Reshaping a nanobody against a streptococcal type VII secretion protein

The site on this target, a type VII secretion protein from Streptococcus, posed a mixed chemical problem. Its strands offered backbone groups and charged side chains, which need polar partners once they are shielded from water. Beside them, a helix presented greasy, flexible methionines. A nanobody had to satisfy both surfaces at once.

Target sequence, possibly one domain of the protein: MKIITVGIKWREQIYDLKLPTQVSFKRVKELICESFSMMNQELPSHFDLQVTNKSIVFYDDDQIADFPLGNGDQLEIVGRKK

Starting nanobody: QVQLQESGGGLVQAGGSLRLSCAASGRTSSLKVMGWFRQAPGKEREFVAAINLGSGNTYDADSVKGRFAISRDNAKNTVYLQMNSLKPEDTAVYYCAAVDVYFGGRGPEFYDYWGQGTQVTVSS

Here is the predicted structure of the unmutated complex.
């Protein structure tokens, strides 16, 4: 299984996280929530990810490995109303 | 960069207890998570327990919940696995693992540093 290390931006802070890539976008959001829970941070119940400097839009069933996302990329958690 | 050394394994009768130790040396100040995995003959390496070195929060596999407890001493370079109510099914090589980046999930693929392993054998 391929693992990448990315920066995740949330509330003016950037957190380095390891993420698997052979999973759906829905699954990777769950794993990000687990990681943030380890850091005593609670994320919104519904959120999207924006990839800095890349034109990538994820839908829940997309496989992360199909996109040009790699080590050193930065993603931002953007909240959604729900 | 980081070396891990397990100790405390051995032979114990079912229902008994053991305490494993894992000493970390080298560039340990950046470590975020330490944990224990085990591997029985013919099986894949499985998650046992982990501790967040920043918060002290612990995480246990369902198969050992209530019987095993991971902890850290005040020196922060050593973690322990207290194993109580041991069963023959707990027989395995136990590995200490560590990583300097947080992650979601429980798989061994997230850990970069590994010890050599210590044998635990539980006789019936």
């Amino acid at each position: 299984m391929k693992i990448i290390t990315v920066g995740i931006k949330w509330r003016e802070q950037i957190y380095d996280l390891k993420l698997p890539t052979q999973v759906s976008f829905k699954r990777v959001k769950e794993l990000i929530c687990e990681s943030f829970s380890m850091m005593n941070q609670e994320l919104p119940s519904h959120f999207d990810l924006q990839v800095t400097n890349k034109s990538i839009v994820f839908y829940d069933d997309d496989q992360i490995a199909d996109f040009p996302l790699g080590n050193g990329d930065q993603l931002e958690i953007v909240g959604r109303k729900k | 960069q980081v070396q891990l050394q397990e100790s405390g394994g051995g032979l114990v009768q079912a229902g008994g207890s053991l305490r494993l130790s894992c000493a970390a040396s080298g560039r340990t100040s950046s470590l975020k998570v330490m944990g224990w995995f085990r591997q029985a003959p013919g099986k894949e390496r499985e998650f046992v327990a982990a501790i967040n070195l920043g918060s002290g929060n612990t995480y246990d596999a369902d198969s050992v919940k209530g019987r095993f407890a991971i902890s850290r001493d005040n020196a922060k370079n050593t973690v322990y696995l207290q194993m109580n109510s041991l069963k023959p099914e707990d027989t395995a090589v136990y590995y200490c693992a560590a990583v300097d980046v947080y992650f979601g999930g429980r798989g061994p693929e997230f850990y970069d540093y590994w010890g050599q392993g210590t044998q635990v054998t539980v006789s019936s």

All structures and outcomes here were computed rather than measured, so real binding may differ. Residues are numbered sequentially along each chain, not by an antibody scheme.

At the start, the nanobody's CDR3 loop lay along the target strand around Lys18 and reached the helix at Glu34 and Ser35, while CDR2 met the target's Met38. Each round made swaps in the parent, meaning the best design so far. Swapped residues always belong to the binder.

Round 1. Against the parent, Asn57 to Leu with Asp112 to Arg likely lost heavily on predicted binding. In CDR2, Asn57 had only grazed the target's Asn40, but Asp112 in CDR3 had formed a salt bridge with the target's Lys18. Arginine would replace that attraction with repulsion, a plausible cause, although the variant could not be placed reliably enough to check. The parent stayed.

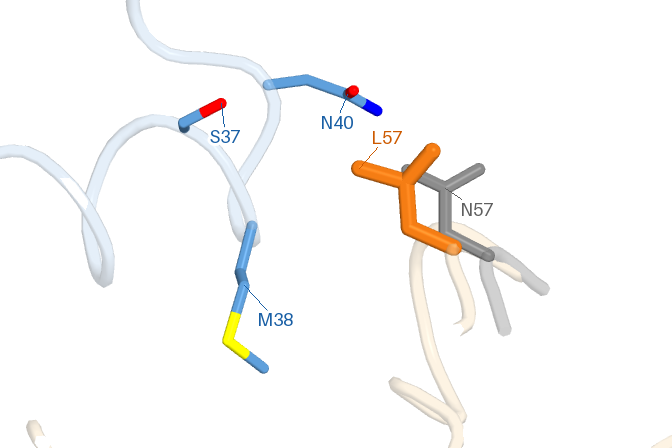
Asn57 to Leu near target Ser37, Met38 and Asn40, with the old side chain in gray, the new one in orange and target residues in blue. Dashes in these pictures mark polar contacts in a single prediction; the text goes by what most predictions agree on, which may be fewer bonds.

Round 2. Carrying Asn52 to Tyr and Tyr102 to Lys, the modelled complex appeared less stable than the parent's. Tyr52 traded a hydrogen bond to the target's Met38 backbone for packing on Met38 and Met39. Lys102 preserved the backbone pairing with target Lys18 and the contact with Met39. The binder's Ser55 and Asn57 took up bonding to Met38, while its Gly105 let go of Glu34. These exchanges did not clearly explain the loss, and the pair was dropped.

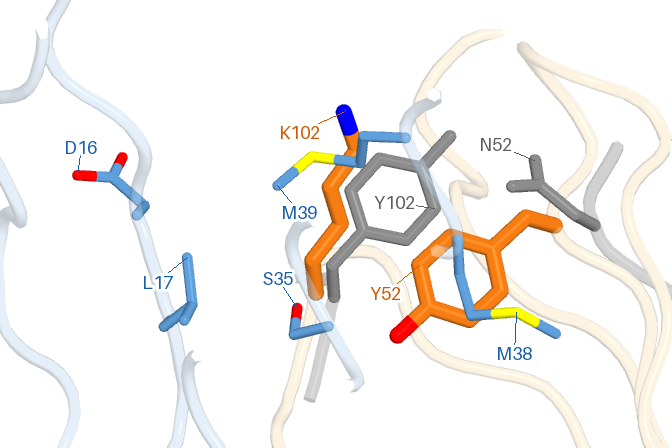
Tyr102 to Lys and Asn52 to Tyr, with target Asp16, Leu17, Ser35, Met38 and Met39.

Round 3. In the variant with Gly105 to Leu and Glu109 to Tyr, the predicted hold on the target was much weaker. Both sat in CDR3, where the Gly105 backbone had bonded to target Glu34 and Glu109 had rested on target Ile3. Glycine permits turns that other residues resist, so leucine may have distorted the loop, but no dependable pose emerged. Neither swap was kept.

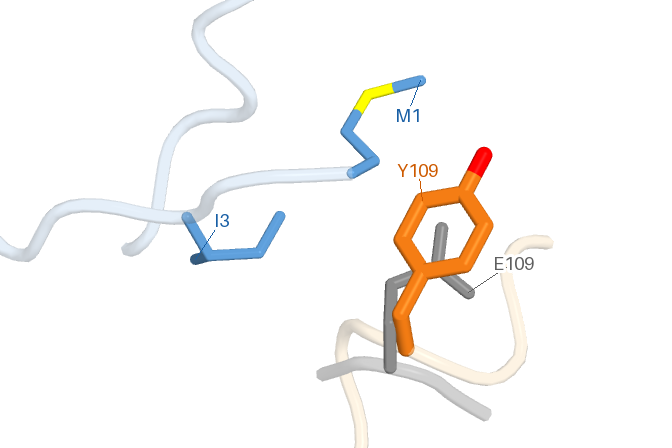
Glu109 to Tyr beside target Met1 and Ile3.

Round 4. Tyr102 to Asn with Gly104 to Arg likely lost to the parent on computed binding. Tyr102 had linked the target's Lys18 and Met39, and the Gly104 backbone had bonded to target Ser35. A long arginine may have been hard to fit against the helix, though the variant's position was too uncertain to tell. The parent remained.

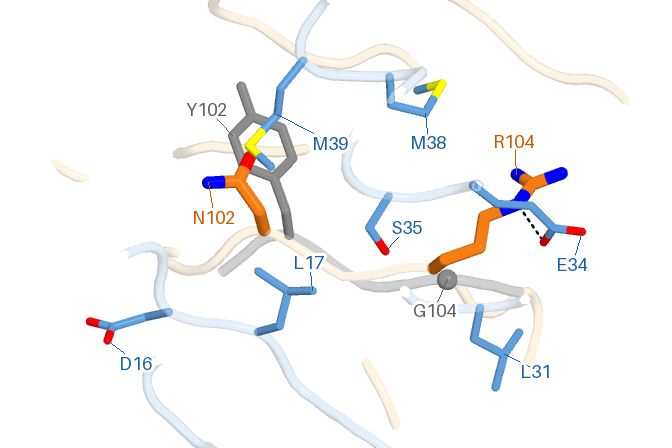
Tyr102 to Asn and Gly104 to Arg, with target Asp16, Leu17, Leu31, Glu34, Ser35 and Met39.

Round 5. With Val99 to Thr and Tyr102 to Asp, the complex was predicted to be about as stable as the parent's. Thr99 in CDR3 gave up most of valine's packing on target Lys18. Asp102 paired its backbone with target Asp16 instead of Lys18, bonded to that backbone through its side chain, and touched Tyr15 and Met39. CDR2 gained hydrogen bonds as other CDR3 contacts fell away. Gains and losses seemingly balanced, and the parent was retained.

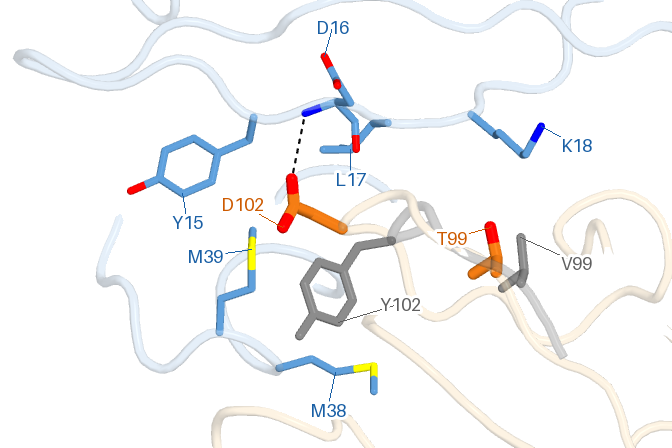
Tyr102 to Asp and Val99 to Thr, with target Tyr15, Asp16, Lys18 and Met39.

Round 6. Gly105 to Val with Asp112 to Tyr left the binder with a far weaker predicted grip. Tyrosine removed the charge that had paired with target Lys18, and branched valine would restrict the backbone that had met Glu34. Either could have been responsible, and the variant settled into no trustworthy pose. It was discarded.

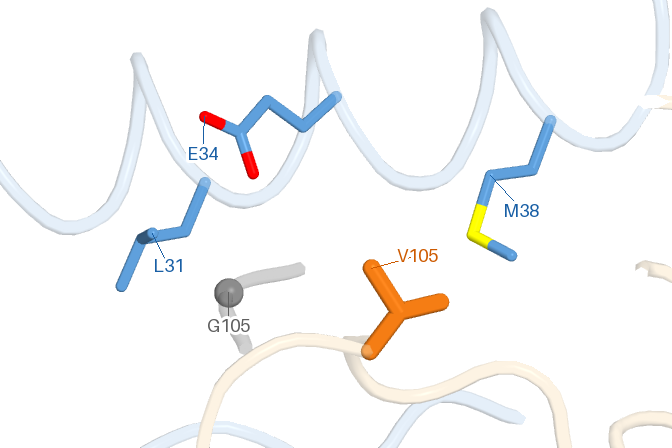
Gly105 to Val near target Leu31, Glu34 and Met38, with the variant laid onto the parent's pose.

Round 7. Compared with the parent, the variant with Ser55 to Leu and Gly105 to His was predicted to bind less well. Ser55 in CDR2 had merely brushed the target's Met38 and Asn40. The new contacts could not be established, but Gly105 had again been replaced in a losing variant, suggesting that the loop needed its flexibility or small size. The parent stood.

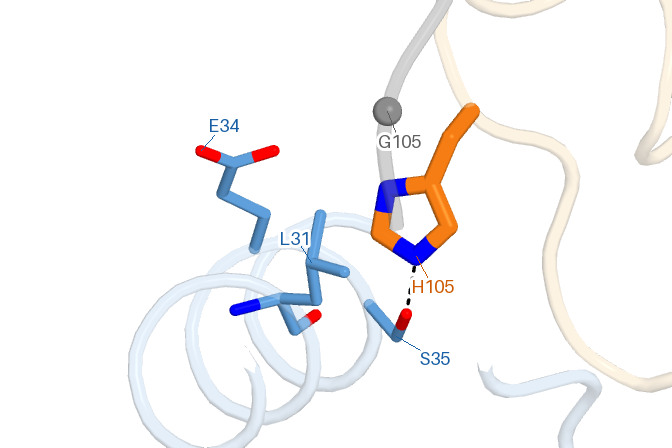
Gly105 to His beside target Leu31, Glu34 and Ser35.

Round 8. Carrying Asn52 to Tyr and Ser55 to Val, the modelled complex appeared far more stable than the parent's. Tyr52 lay against the target's Ser35, Met38 and Met39 and also hydrogen-bonded to Ser35, as it had not in round 2. Tyrosine suited this helix, offering a ring for the methionines and a hydroxyl for the serine. Val55 packed on target Met39 and Asn40, while the binder's Asn57 bonded to Asn40 and the Met38 backbone. The pair shared the credit, and this design became the parent.

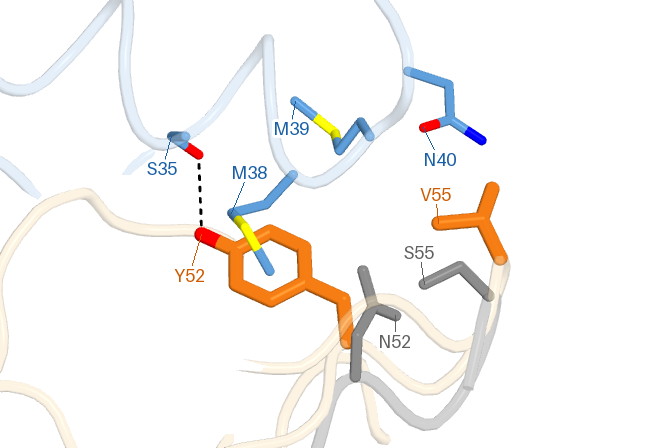
Asn52 to Tyr and Ser55 to Val, with target Ser35, Met38, Met39 and Asn40.

Round 9. In the variant with Val55 to Ser and Val101 to Ala, the predicted hold was stronger. The restored Ser55 exchanged valine's packing for a hydrogen bond to the target's Met38 backbone. In CDR3, Val101 had touched target Asp16, Leu17 and Lys18, whereas alanine touched only Asp16. Its smaller size may have let the loop settle, since the binder's Val99 regained Lys18 and Tyr102 reached Tyr15. Both swaps were carried forward alongside Tyr52.

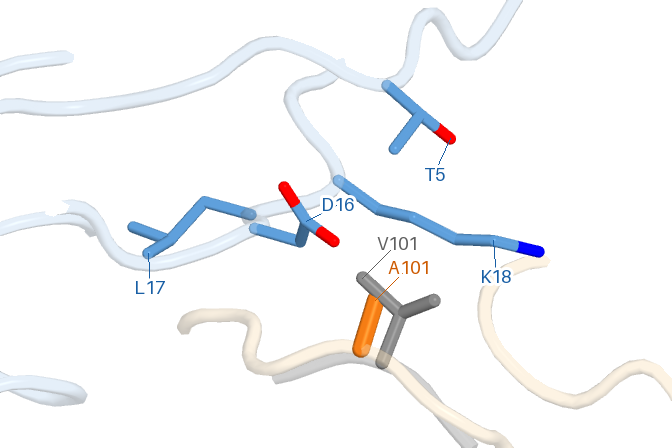
Val101 to Ala, with target Thr5, Asp16, Leu17 and Lys18.

Round 10. Against the new parent, Tyr102 to Val with Phe103 to Tyr likely lost on predicted binding by a wide margin. Tyr102 had been packing on target Tyr15, Leu17 and Met39 and pairing with the Asp16 and Lys18 backbones. Valine kept the packing but lost the Lys18 pairing, while Tyr103 moved from Lys18 to Leu17 and Leu31. The binder's Tyr52 also left Ser35. The loop had apparently shifted unfavorably, and the parent stayed.

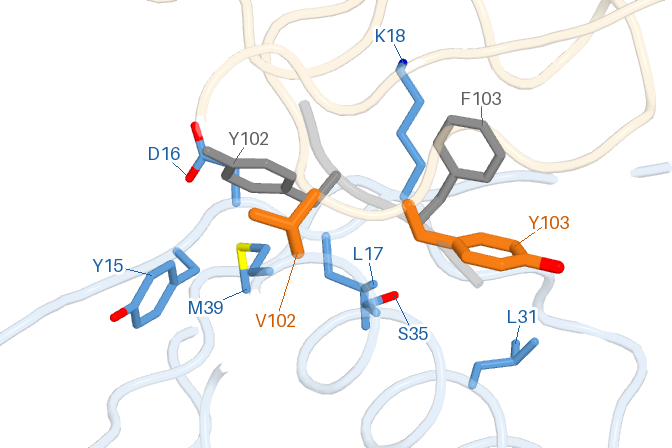
Tyr102 to Val and Phe103 to Tyr, with target Tyr15, Leu17, Lys18, Leu31, Ser35 and Met39.

Round 11. With Tyr59 to Ser and Gly104 to Thr, the computed complex appeared much less stable. Ser59 in CDR2 no longer reached target Met38, on which the ring had rested. Where glycine had by now only skimmed the helix, Thr104 packed on target Leu31 and Glu34 and bonded to Leu31 and Ser35. Yet the binder's Tyr52 lost Ser35, and Phe110 came off Lys18. The added contacts seemingly could not repay those displaced, so both swaps were dropped.

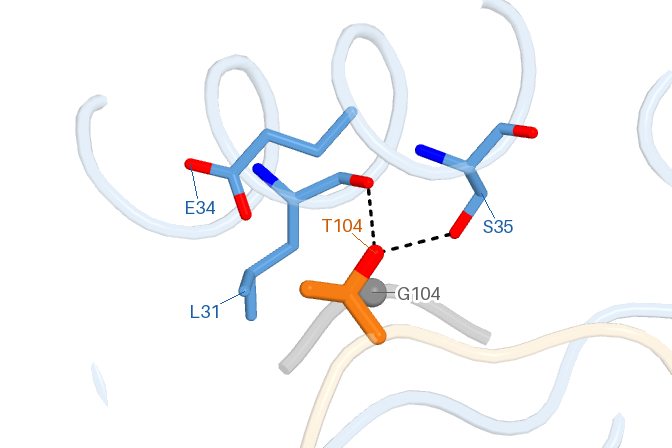
Gly104 to Thr against target Leu31, Glu34 and Ser35.

Round 12. Tyr52 to Phe with Tyr102 to Pro gave a much weaker predicted hold. Phe52 still covered the target's methionines but had no hydroxyl for Ser35. Pro102, lacking a backbone NH, kept the bond to target Lys18 but lost the one to Asp16, along with packing on Tyr15 and Leu17. Each swap removed a hydrogen-bonding group, and either may have mattered. The parent remained.

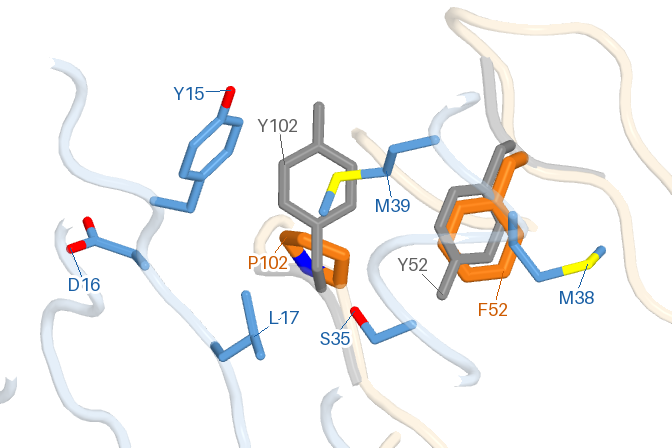
Tyr102 to Pro and Tyr52 to Phe, with target Tyr15, Asp16, Leu17, Ser35, Met38 and Met39.

Round 13. Tyr59 to Asn with Tyr102 to Gly likely fell far behind the parent on modelled binding. Asn59 scarcely reached target Met38. Gly102 retained the backbone pairing with Asp16 and Lys18 but had no side chain to cover Tyr15, Leu17 and Met39, and the binder's Tyr52 again left Ser35. Pairing apparently could not make up for the missing rings, and the variant was set aside.

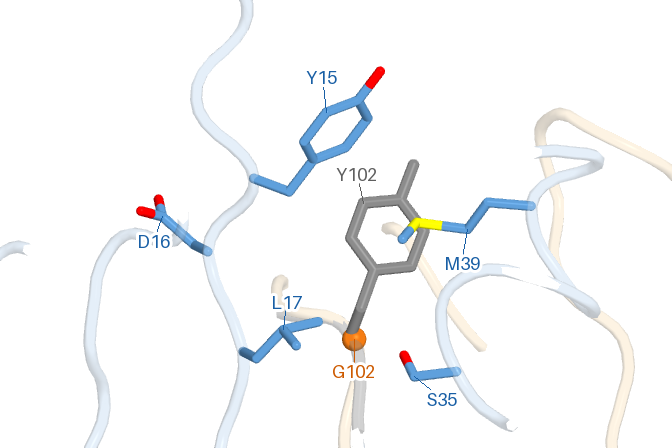
Tyr102 to Gly, with target Tyr15, Asp16, Leu17, Ser35 and Met39.

Round 14. Carrying Ala101 to Ser and Phe103 to Tyr, the modelled complex appeared far less stable. Ser101 loosened alanine's contact with target Asp16, while Tyr103 kept phenylalanine's contacts with Lys18 and Ser35. Elsewhere, the binder's Gly104 paired with Lys18 and Phe110 reached Leu19, but Tyr52 lost Ser35 and Tyr59 lost Met38. Small changes in CDR3 may thus have unseated CDR2. Neither was kept.

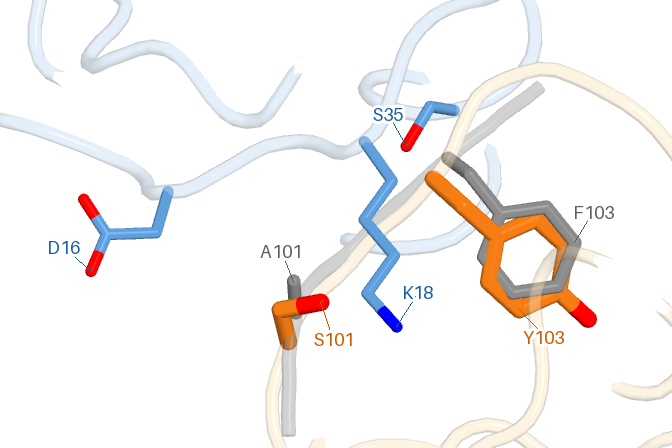
Phe103 to Tyr and Ala101 to Ser, with target Asp16, Lys18 and Ser35.

Round 15. In the variant with Asn57 to Ser and Tyr102 to Leu, the predicted grip was much weaker. Leu102 reproduced tyrosine's contacts, but Ser57 seemed too short to maintain the hydrogen bonds to target Asn40 and the Met38 backbone. Tyr52 lost Ser35 as well. The visible damage lay in CDR2, although leucine could have contributed indirectly. The parent stood.

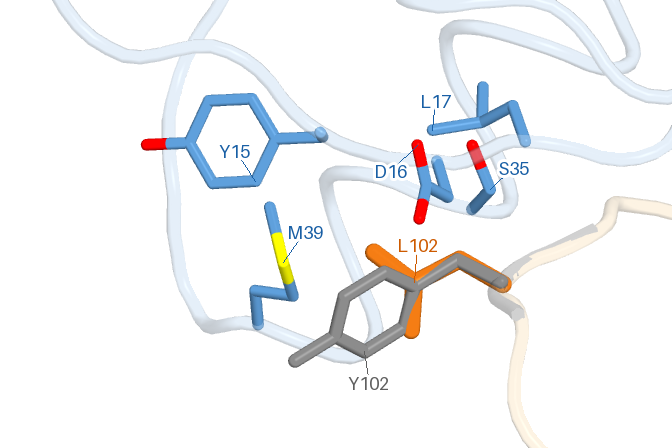
Tyr102 to Leu, with target Tyr15, Asp16, Leu17, Ser35 and Met39.

Round 16. Against the parent, Asn57 to Leu with Tyr102 to Met likely lost heavily on computed binding. Leucine could not supply the amide's hydrogen bonds to target Met38 and Asn40, and methionine put a flexible chain where a ring had spanned strand and helix. With no reliable pose, these remained only possible causes. The parent was unchanged.

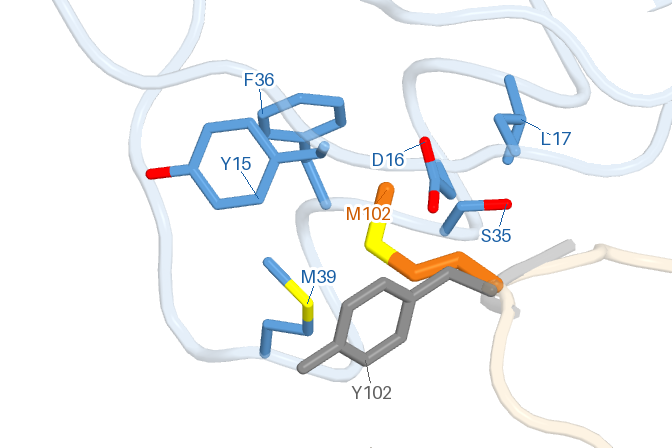
Tyr102 to Met, with target Tyr15, Leu17, Ser35, Phe36 and Met39.

Round 17. With Phe103 to Ile and Pro108 to Ser, the complex was predicted to be more stable than the parent's. Ile103 gave up the ring's packing on target Lys18 but kept the backbone bond to Ser35. The binder's Gly104 bonded to the Lys18 backbone in place of Phe110, which gained Leu19. Similar gains had appeared in round 14, but here Tyr52 and Tyr59 held their contacts. Neither proline nor serine at 108 steadily touched the target, so any effect there probably came through CDR3's shape. Both swaps were kept.

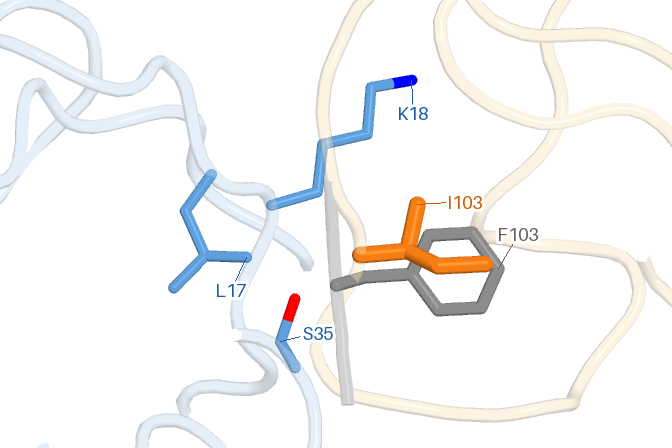
Phe103 to Ile, with target Leu17, Lys18 and Ser35.

The round 17 design was the best overall, with a confidently modelled interface and far better predicted binding than the start. It carried Asn52 to Tyr, Val101 to Ala, Phe103 to Ile and Pro108 to Ser.

Final nanobody: QVQLQESGGGLVQAGGSLRLSCAASGRTSSLKVMGWFRQAPGKEREFVAAIYLGSGNTYDADSVKGRFAISRDNAKNTVYLQMNSLKPEDTAVYYCAAVDAYIGGRGSEFYDYWGQGTQVTVSS

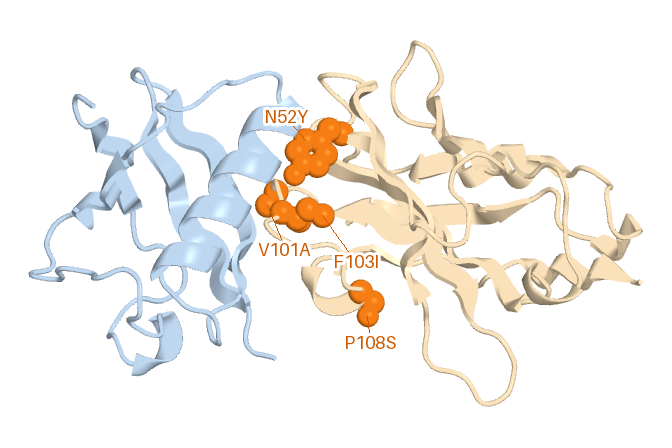
The final complex, with the target in pale blue, the binder in pale orange and side chains that differ from the start as orange spheres.

Because swaps came in pairs, the preferences at single positions remained inferences. On the target's helix, the predictions favored aromatic cover with well-placed polar groups: binder Tyr52 on the methionines with its hydroxyl at Ser35, Tyr59 on Met38, Ser55 bonding to the Met38 backbone, and Asn57 bonding to that backbone and Asn40. Loss of the bond between Tyr52 and Ser35 recurred among the large predicted setbacks, even when only CDR3 had changed.

Along the target's strands, the predictions favored backbone pairing through binder Tyr102 and Gly104, with the Tyr102 ring covering Tyr15, Leu17 and Met39. Small Ala101 and aliphatic Ile103 suited the positions on either side. Binder Val99 and Phe110 supplied packing around Lys18, Glu109 and Phe110 covered Ile3, and Asp112 provided a negative charge opposite Lys18.

The predictions argued against adding side chains at Gly104 or Gly105, removing the charge at 112, shrinking Tyr59, replacing Asn57 or putting tyrosine at 103. No replacement for Tyr102 improved on its parent, although aspartate tied in an early pairing. Above all, they favored a CDR3 that fitted the strand while leaving CDR2 seated on the helix.